# A strand and a helical face: walking through a minibinder for an esterase domain

## The target surface and the starting binder

The surface to be covered has two parts. One is a strand of the target, Ser23 to Val27, flanked by the helix residues Leu10, Leu13 and Val17. The other is a largely greasy helical face built from Trp103, Phe106, Gly107, Val110, Ala111 and Val114, with the loop residue Leu98 beside it. A third patch, Ala120 to Lys126, lies near the chain's end. The target is the SGNH hydrolase-type esterase domain-containing protein from Sphagnurus paluster.

Target sequence: MDTATFAANLEGLTKIVQNAGCSPILVTSLCRRTFTGSTLTDILAPYSDQTIAIAKKLGLPLLPLLADCRAYVQKLGKGNAQQFNFDYDTTNKDTTHLNALGWKYFGRMVADEVKKNVPALAANIKADDALSAKIAAGTL

The binder is a 71-residue minibinder. Its first strand, around Val5 to Met11, pairs with the target strand through backbone hydrogen bonds, and its second helix, around Asp59 to Leu67, lies against the helical face.

Starting binder sequence: SSPEVFAVMAMDPDDSDDYLSVYPVLRKKGKPVDFDDEDLDEVLERAGIDPEEAEVFSDLAEFFEQLFRYV

This is the structural model for those sequences.
């Protein structure tokens, strides 16, 4: 999907949600786990930029998942990051979709972002300090 | 004392299908409260969510863990 279509669709859906009386929270894309050598690649920045711009335009909370995910995955390195691949135990080529370990870690990442960026929801998030510390440290 | 419904807006740039994840939060004086069934169903329908397919989470972190199963 090109970035202009992505932006139009996201803003359109966000306004529908607002008009229904809901409070939207925008989330940037989960990063891919693709590396060039030791460096994590970034093909999602254009979509993240549009999500950030829409959140700013509409005055809505933003969860910077792309930035936080990229920081964590870069610290892990390719070998450790592959453990999150949906197909880790088979072909180990799916650098987009997550397995159960990935759901746990990246789900916590989003929860911690909500706690920081959406104070109204902080009381709805149970702490898991050990897991949050691993994410901050770039470990498993 | 109206219910607050928060909607996590995430979109896949590689797929033309959109997805919307919603977490209904009932607030009273800024604190979470339990739903009754009628209030929850009304809130979910207003957000465009089929109440029959909704899951209720006491911990929002569990919701985000489940959300990634579908992306």
């Amino acid at each position: 999907m090109d970035t202009a279509t992505f932006a139009a669709n996201l803003e359109g859906l966000t306004k529908i949600v607002q008009n229904a009386g809901c409070s939207p929270i925008l989330v940037t894309s989960l990063c891919r786990r693709t590396f060039t050598g030791s460096t994590l690649t970034d093909i999602l920045a254009p979509y993240s930029d549009q999500t950030i711009a829409i959140a700013k335009k509409l005055g809505l909370p933003l969860l910077p998942l792309l930035a936080d995910c990229r920081a964590y995955v870069q610290k892990l390195g390719k070998g450790n990051a592959q453990q999150f691949n949906f197909d880790y135990d088979t072909t180990n080529k799916d650098t987009t979709h997550l397995n159960a370990l990935g759901w746990k870690y990246f789900g916590r990442m989003v929860a911690d972002e909500v706690k920081k960026n959406v104070p109204a929801l902080a009381a709805n998030i149970k702490a898991d300090d050990a897991l949050s510390a691993k994410i901050a440290a770039g470990t498993l | 004392s109206s219910p607050e419904v928060f909607a996590v807006m995430a979109m896949d740039p590689d797929d033309s299908d959109d997805y919307l994840s919603v977490y209904p939060v009932l607030r009273k004086k800024g604190k979470p409260v339990d739903f009754d069934d009628e209030d929850l169903d009304e809130v979910l329908e207003r957000a465009g969510i089929d109440p029959e397919e909704a899951e209720v989470f006491s911990d929002l972190a569990e919701f985000f863990e489940q959300l990634f199963r579908y992306v």

Structures and changes in binding alike come from a computer model judging predicted interfaces; nothing here was measured. Each variant is compared with the parent, the best design so far, and its mutations are kept only if it replaces that parent.

## The first strand and the second helix

The first variant is Phe6Trp/Glu65Ser, one mutation in the binder's first strand and one in its second helix. Its predicted binding is essentially unchanged, so the parent stays. Phe6 sits against target Ser23, Ile25 and Leu121; Trp6 keeps these and adds Val118 and Ala120. Glu65 touches target Trp103 and Lys104, whereas Ser65 touches nothing consistently. Asp59 and Leu60 also lose contacts near the target's end. Perhaps the larger aromatic ring's gains offset these losses.

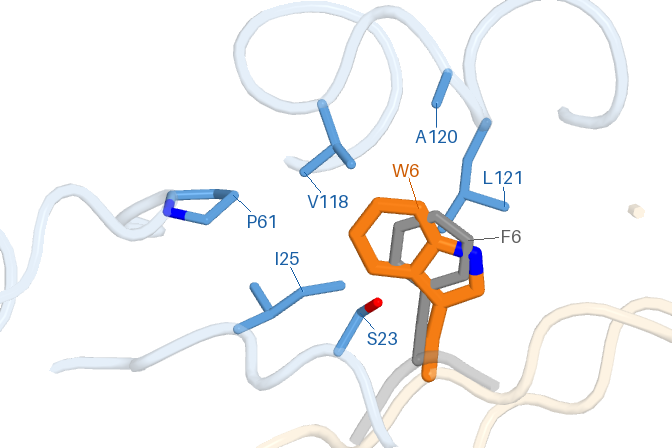
Phe6Trp, with the old side chain in gray, the new one in orange, and target residues including Ser23, Ile25, Val118, Ala120 and Leu121 in blue. Each close-up shows one of several predicted models, with close polar atoms joined by dashes; the discussion ignores those that don't recur across predictions.

Next comes Val25Ile/Phe64Asp, in the second strand and second helix. It ranks about level with the parent, which is retained. Ile25 rests on target Leu121, which Val25 only grazed. Phe64 covers target Gly107, Val110, Ala111 and Val114, and Asp64 gives up all four. The whole binder also shifts, with binder Phe6 reaching Ala120 and Val8 reaching Ile25. Losing an aromatic side chain from a greasy surface would usually be costly, so the shift may be compensating.

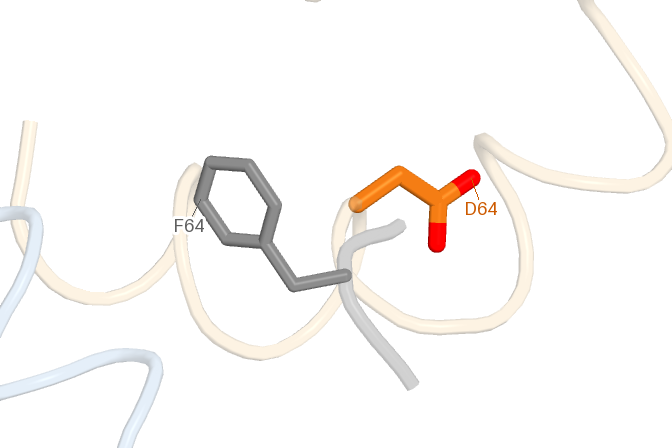
Phe64Asp, with the old binder laid onto the new pose; no target residue is close enough to be drawn.

Phe63Met/Leu67Ala changes two helix residues that make no lasting target contact in the parent. Here the modelled interface improves, and the variant becomes the new parent. Met63 now lies against target Leu98, Phe106 and Gly107. Ala67 meets Ala111 and forms a backbone-to-backbone hydrogen bond with Lys126. The binder shifts again, and Ile49 gains contact with target Val17. A plausible reading is that slimmer side chains let the helix settle closer, though the two mutations cannot be separated.

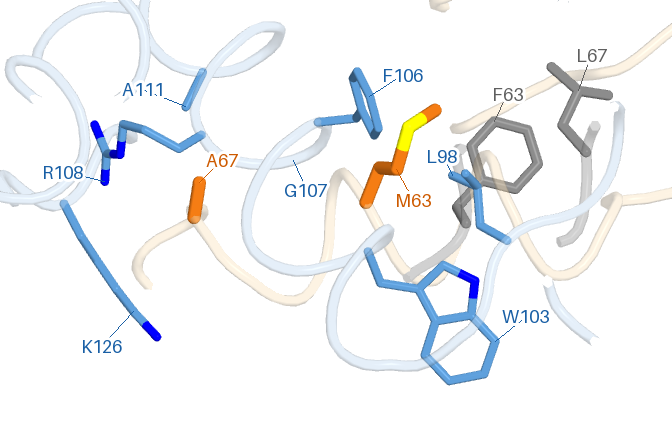
Phe63Met and Leu67Ala, with the old binder laid onto the new pose, near target Leu98, Phe106, Gly107, Ala111 and Lys126.

## Asp59, the second strand and the helix

Leu20Met/Asp59Leu pairs a second-strand mutation with one at the start of the second helix. It is predicted to bind worse. In the new parent, Leu20 rests on target Leu13, while the Asp59 side chain hydrogen-bonds to the backbone of Leu98 and to Trp103. The model cannot place this variant reliably, so its new contacts are unknown. Leucine cannot make Asp59's hydrogen bonds, which probably contributes.

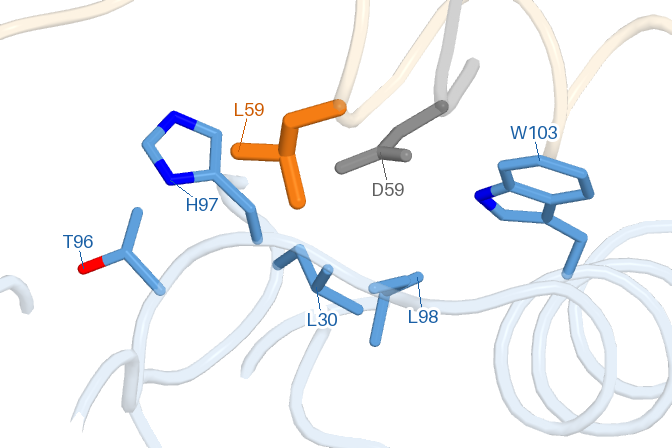
Asp59Leu, near target Thr96, His97, Leu98 and Trp103.

Asp59Glu/Ala67Glu keeps the acid at position 59, with a longer side chain, and puts a second one on the helix. The predicted effect is negative. Asp59 has the hydrogen bonds just described, and Ala67 sits against target Ala111. Again there is no trustworthy placement to compare. One likely difficulty is bulk and charge at position 67, where the parent has only a small, nonpolar side chain.

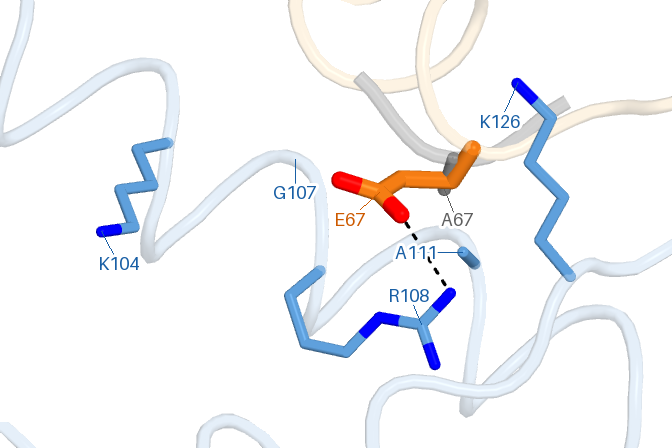
Ala67Glu, near target Lys104, Gly107, Ala111 and Lys126.

Leu20Phe/Arg27Lys falls entirely in the second strand, and the variant ranks worse than its parent. Leu20 contacts target Leu13, and the Arg27 side chain hydrogen-bonds to the backbone of Ala120. What replaces these contacts is unclear, because the predicted pose is unreliable. Lysine keeps the positive charge but has fewer hydrogen-bonding groups than arginine, so it may hold Ala120 less well.

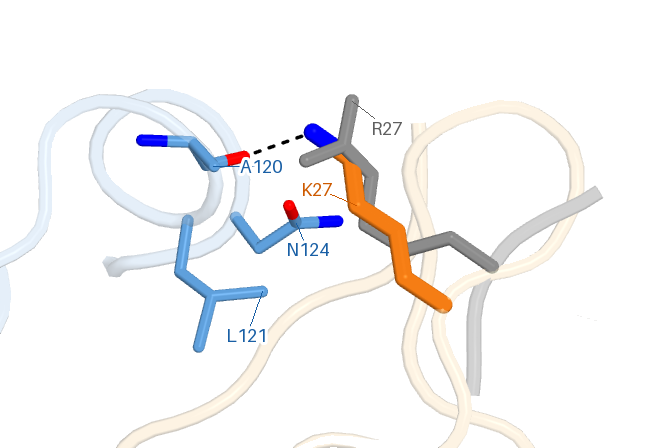
Arg27Lys, near target Ala120, Leu121 and Asn124.

## The loops and the helical face

Pro32Ala/Met63Arg changes a loop residue and the methionine gained earlier. Predicted binding is weaker. Pro32 touches target Asn124, and Met63 covers Leu98, Phe106 and Gly107. The model does not commit to a position for either new side chain. Arginine's charge is probably a poor match for this mostly nonpolar spot, though the loss of Pro32 may matter too.

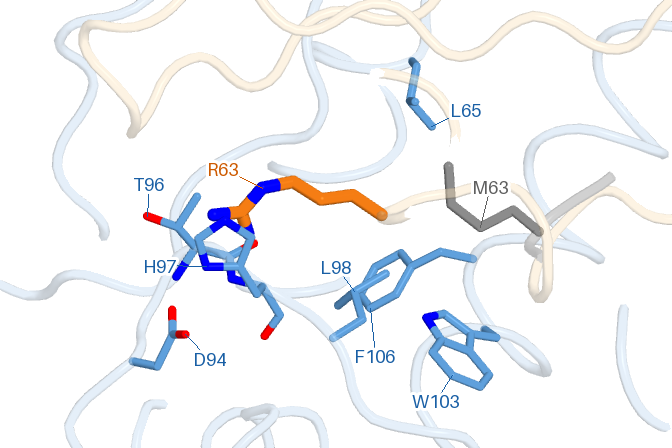
Met63Arg, with the variant laid onto the earlier design's pose, near target Leu98, Trp103 and Phe106.

Met11Ile/Tyr19Ala/Arg27Lys spans the first strand, a loop and the second strand. It ranks worse, and the parent stands. Met11 lies across target Phe6, Asn9 and Leu10. Tyr19 has no lasting contact, and Arg27 holds the backbone of Ala120. No dependable pose emerges. Arg27Lys appears in a losing variant for the second time, and its weaker hydrogen bonding may again contribute, but the other two mutations could matter as much.

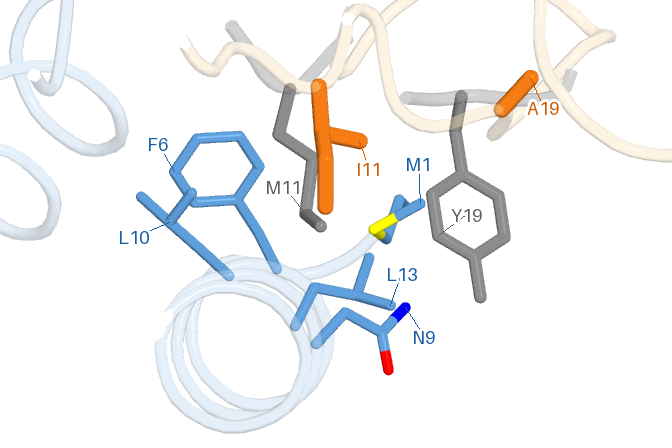
Met11Ile and Tyr19Ala, near target Met1, Phe6, Asn9, Leu10 and Leu13.

Ala10Val/Asp15Met works on the first strand and the loop after it. The modelled interface deteriorates. This time the pose is clear. Val10 rests on target Val27, which Ala10 only brushed, while position 15 grazes Met1 before and after. The binder shifts: Phe6 loses Ala120, Pro32 loses Asn124 and Ile49 loses Val17, while Asp59 gains Lys126 and Leu60 gains Leu121. These mixed contacts do not explain the result.

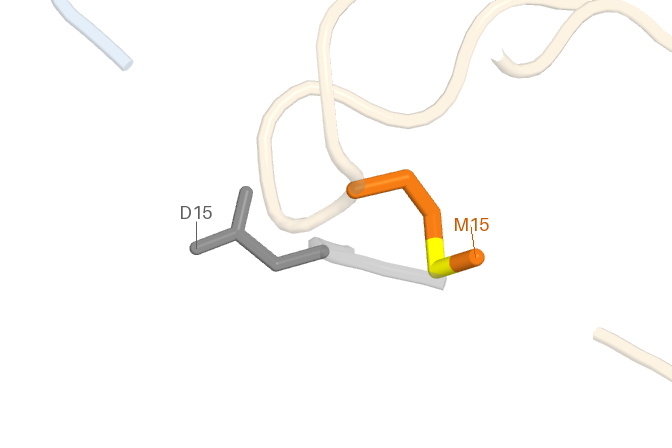
Asp15Met, with the old binder laid onto the new pose; no target residue is close enough to be drawn.

## The two helices together

Ala47Val/Gln66Phe places one larger nonpolar side chain on each helix. Predicted binding barely moves, and the parent is kept. Val47 touches target Cys22 just as Ala47 did. Gln66 lies on Trp103 and Lys104, but Phe66 finds no lasting partner. In a shifted pose, Asp59 trades its hydrogen bond to the backbone of Leu98 for one to the backbone of Lys126. Gains and losses may simply cancel.

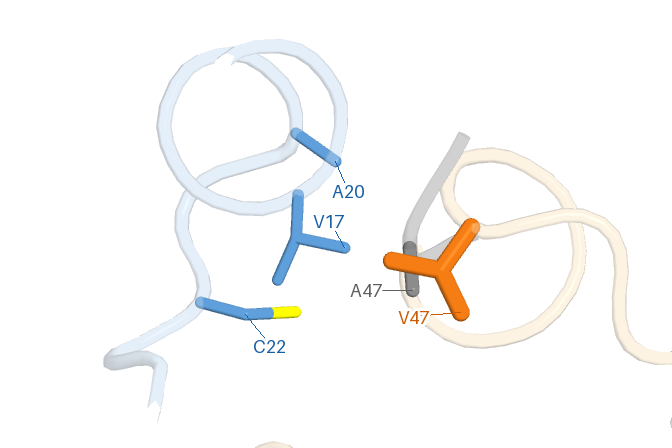
Ala47Val, near target Val17, Ala20 and Cys22.

Leu20Val/Asp59Ser returns to two positions already tried. The variant is predicted to bind worse. Val20 still meets target Leu13, so that contact survives. Ser59, however, only skims His97, Leu98 and Trp103, and the hydrogen bonds of Asp59 are gone. Met63 also leaves Leu98 and Gly107, though it gains Val110. Serine is shorter than aspartate and uncharged, which may be why it cannot take over the role.

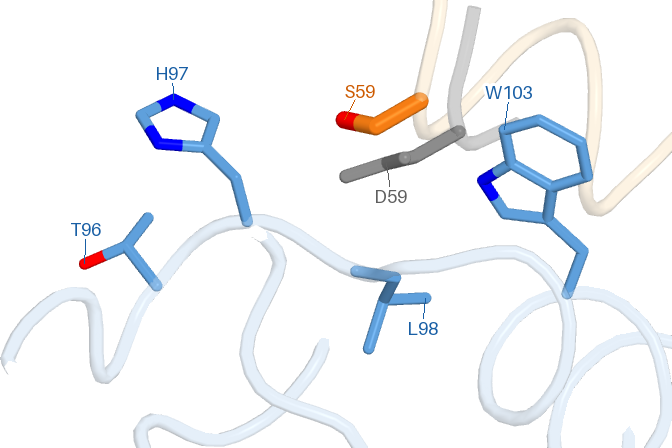
Asp59Ser, near target Thr96, His97, Leu98 and Trp103.

## The helix ends and the turn after the first strand

Arg46Leu/Glu62Arg/Phe68Tyr touches both helices and the loop near the binder's end. The predicted effect is negative. Arg46 only grazes target Ala20 and Cys22, Glu62 rests on Trp103, and Phe68 covers Asn124 and Ile125. The variant's own contacts cannot be read with any confidence. Tyrosine's added hydroxyl may be unwelcome where Phe68 sits, but three mutations at once leave the cause open.

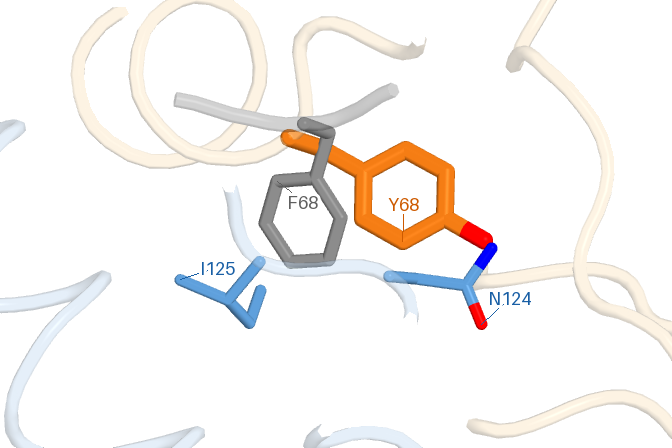
Phe68Tyr, near target Asn124 and Ile125.

Ala10Ile/Pro13Val/Phe64Tyr combines a strand, a turn and a helix mutation. It ranks far worse. Ala10 lightly touches target Val27, Pro13 sits against Phe6 and Tyr47, and Phe64 now meets Val110. The model loses its certainty about where the binder goes. Valine lacks proline's rigid ring, which may matter at the turn, yet nothing here isolates one mutation as the cause of so large a drop.

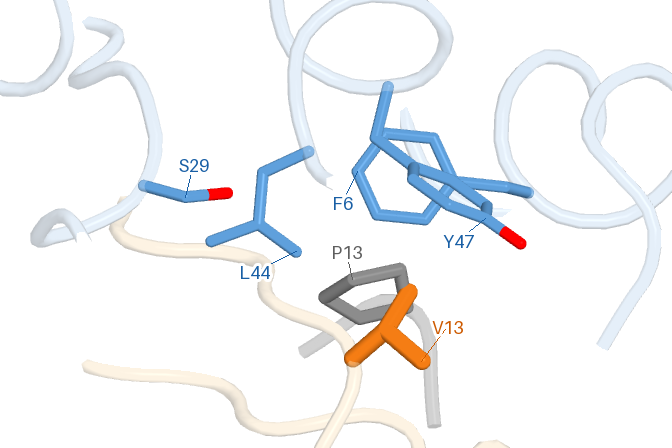
Pro13Val, near target Phe6, Ser29, Leu44 and Tyr47.

Asp59Arg/Met63Leu changes two neighbors on the second helix's target-facing side. Predicted binding is weaker. Asp59 hydrogen-bonds to the backbone of Leu98 and to Trp103, and Met63 covers Leu98, Phe106 and Gly107. No solid pose shows what the new residues do. Arginine reverses the charge at position 59 and is much larger, so it is probably a poor stand-in; the gentler Met63Leu cannot be judged separately.

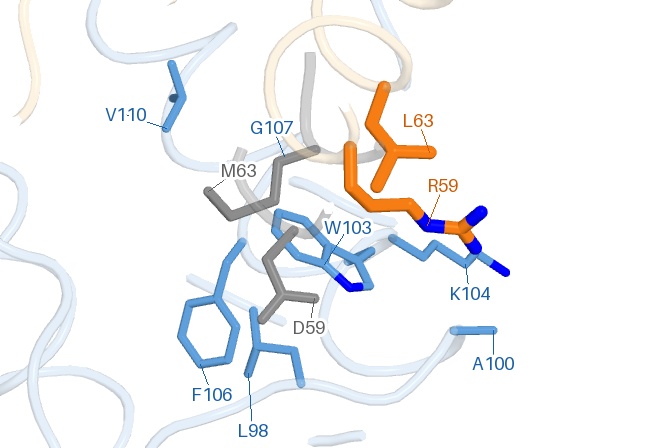
Met63Leu and Asp59Arg, near target Leu98, Trp103, Phe106, Gly107 and Val110.

## Charged positions and the first strand

Met11Leu/Gln66Asp/Arg69Asp alters the first strand, the second helix and the final loop. The variant is predicted to bind far worse. Met11 covers target Phe6, Asn9 and Leu10; Gln66 lies on Trp103 and Lys104. Arg69 shares a backbone-to-backbone hydrogen bond with Asn124, and its side chain also touches Ile125 and Lys126. With the pose uncertain, these contacts do not reveal which mutation does the damage.

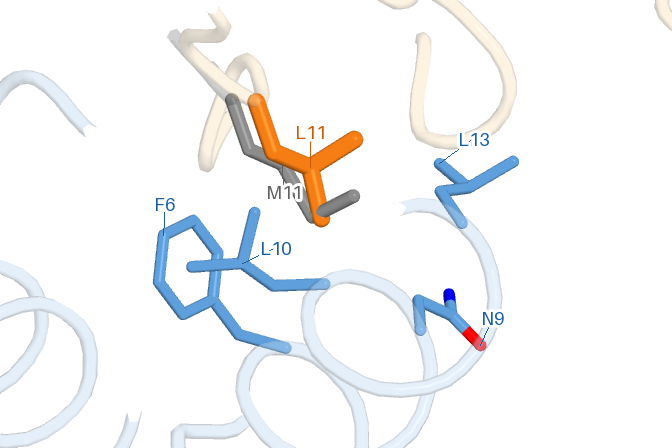
Met11Leu, near target Phe6, Asn9, Leu10 and Leu13.

Asp14Glu/Val25Leu makes two conservative mutations, one in the turn and one in the second strand. Even so, the variant ranks worse. Asp14 forms a salt bridge with target Arg32, and Val25 rests on Leu121. The new arrangement is not reliably predicted. Glutamate keeps the charge but is longer, which may disturb the pairing with Arg32.

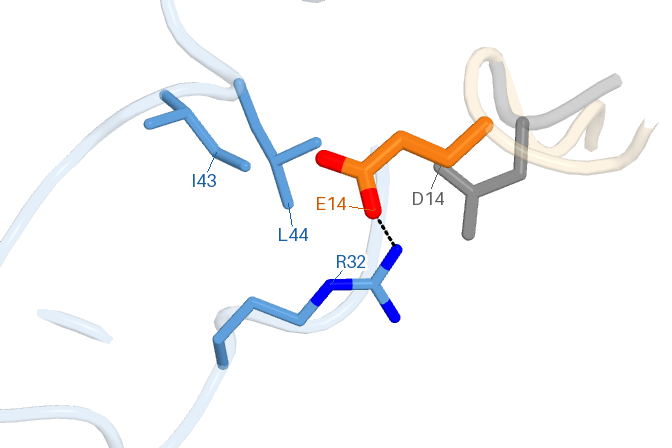
Asp14Glu, near target Arg32, Ile43 and Leu44.

Ser58Ile/Arg69Gln sits just before the second helix and in the final loop. The modelled interface deteriorates. Ser58 makes no lasting target contact, while Arg69 has its backbone link to Asn124 and side-chain contacts with Asn124, Ile125 and Lys126. The model gives no firm placement for the variant, and the parent's contacts do not say which mutation is responsible.

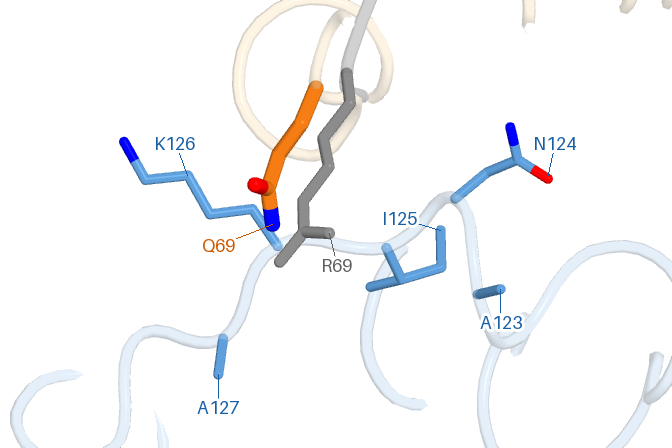
Arg69Gln, near target Asn124, Ile125 and Lys126.

Met9Leu/Ala10Gln/Arg69Glu alters two adjacent first-strand residues and the final loop. It is predicted to bind far better, and it replaces the parent. Leu9 keeps its backbone pairing with target Ile25 and Val27 and its contact with Leu13 and Leu26, but gives up Thr14 and Val17. Gln10 touches Val27 and Ser29, and its side chain hydrogen-bonds to the backbone of Thr28. Glu69 retains only the backbone link to Asn124. Nearby, Met11 gains Leu13 and a hydrogen bond from its own backbone to Ser29. Glutamine's polar side chain offers a hydrogen bond that alanine cannot, a likely part of the gain, but the three mutations were not tested apart.

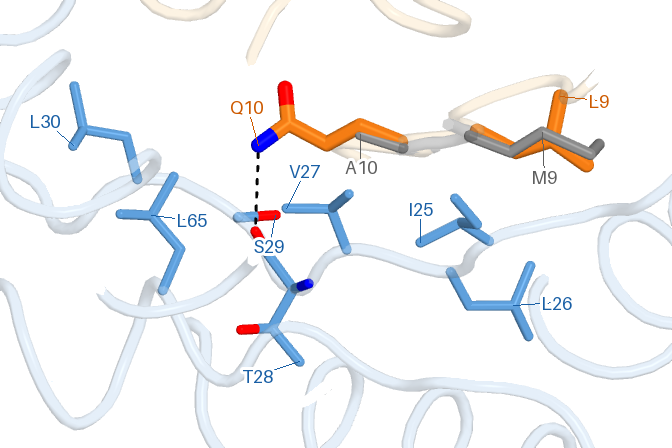
Met9Leu and Ala10Gln, near target Ile25, Leu26, Val27, Thr28 and Ser29.

This last parent is the best design overall, predicted to bind far better than the starting binder. It carries Met9Leu, Ala10Gln, Phe63Met, Leu67Ala and Arg69Glu.

Best binder sequence: SSPEVFAVLQMDPDDSDDYLSVYPVLRKKGKPVDFDDEDLDEVLERAGIDPEEAEVFSDLAEMFEQAFEYV

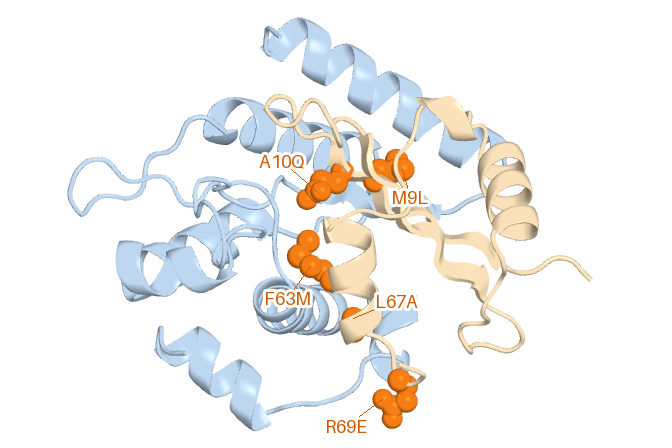
The whole complex, with the target in pale blue, the binder in pale orange, and the side chains that differ from the start as orange spheres.

## What this target wants from a binder

The predictions favor a binder strand whose backbone pairs with target Ser23 to Val27. Within it, nonpolar side chains suit positions 6, 9 and 11, and position 10 appears to want a polar one that can reach the backbone of Thr28. Valine and isoleucine at position 10 both appeared in losing variants, though always with other mutations.

On the second helix, Asp59 is the most consistent signal. Leucine, glutamate, serine and arginine all ranked worse there, each alongside another mutation, so the short acid facing Leu98 and Trp103 is best kept. Met63 suits the greasy patch of Leu98, Phe106 and Gly107, and a small residue at 67 suits Ala111. Arginine or leucine at 63, and glutamate at 67, came only in losing combinations.

Elsewhere, the predictions favor keeping Arg27 for the backbone of Ala120, since lysine lost in both variants that carried it, and keeping Asp14 for Arg32. Position 69 is less clear: glutamate is in the best design, yet aspartate and glutamine were in losing ones, so charge alone does not explain it. Avoid trading these specific polar contacts for merely similar residues, and avoid placing charge on the greasy helical face without testing it alone.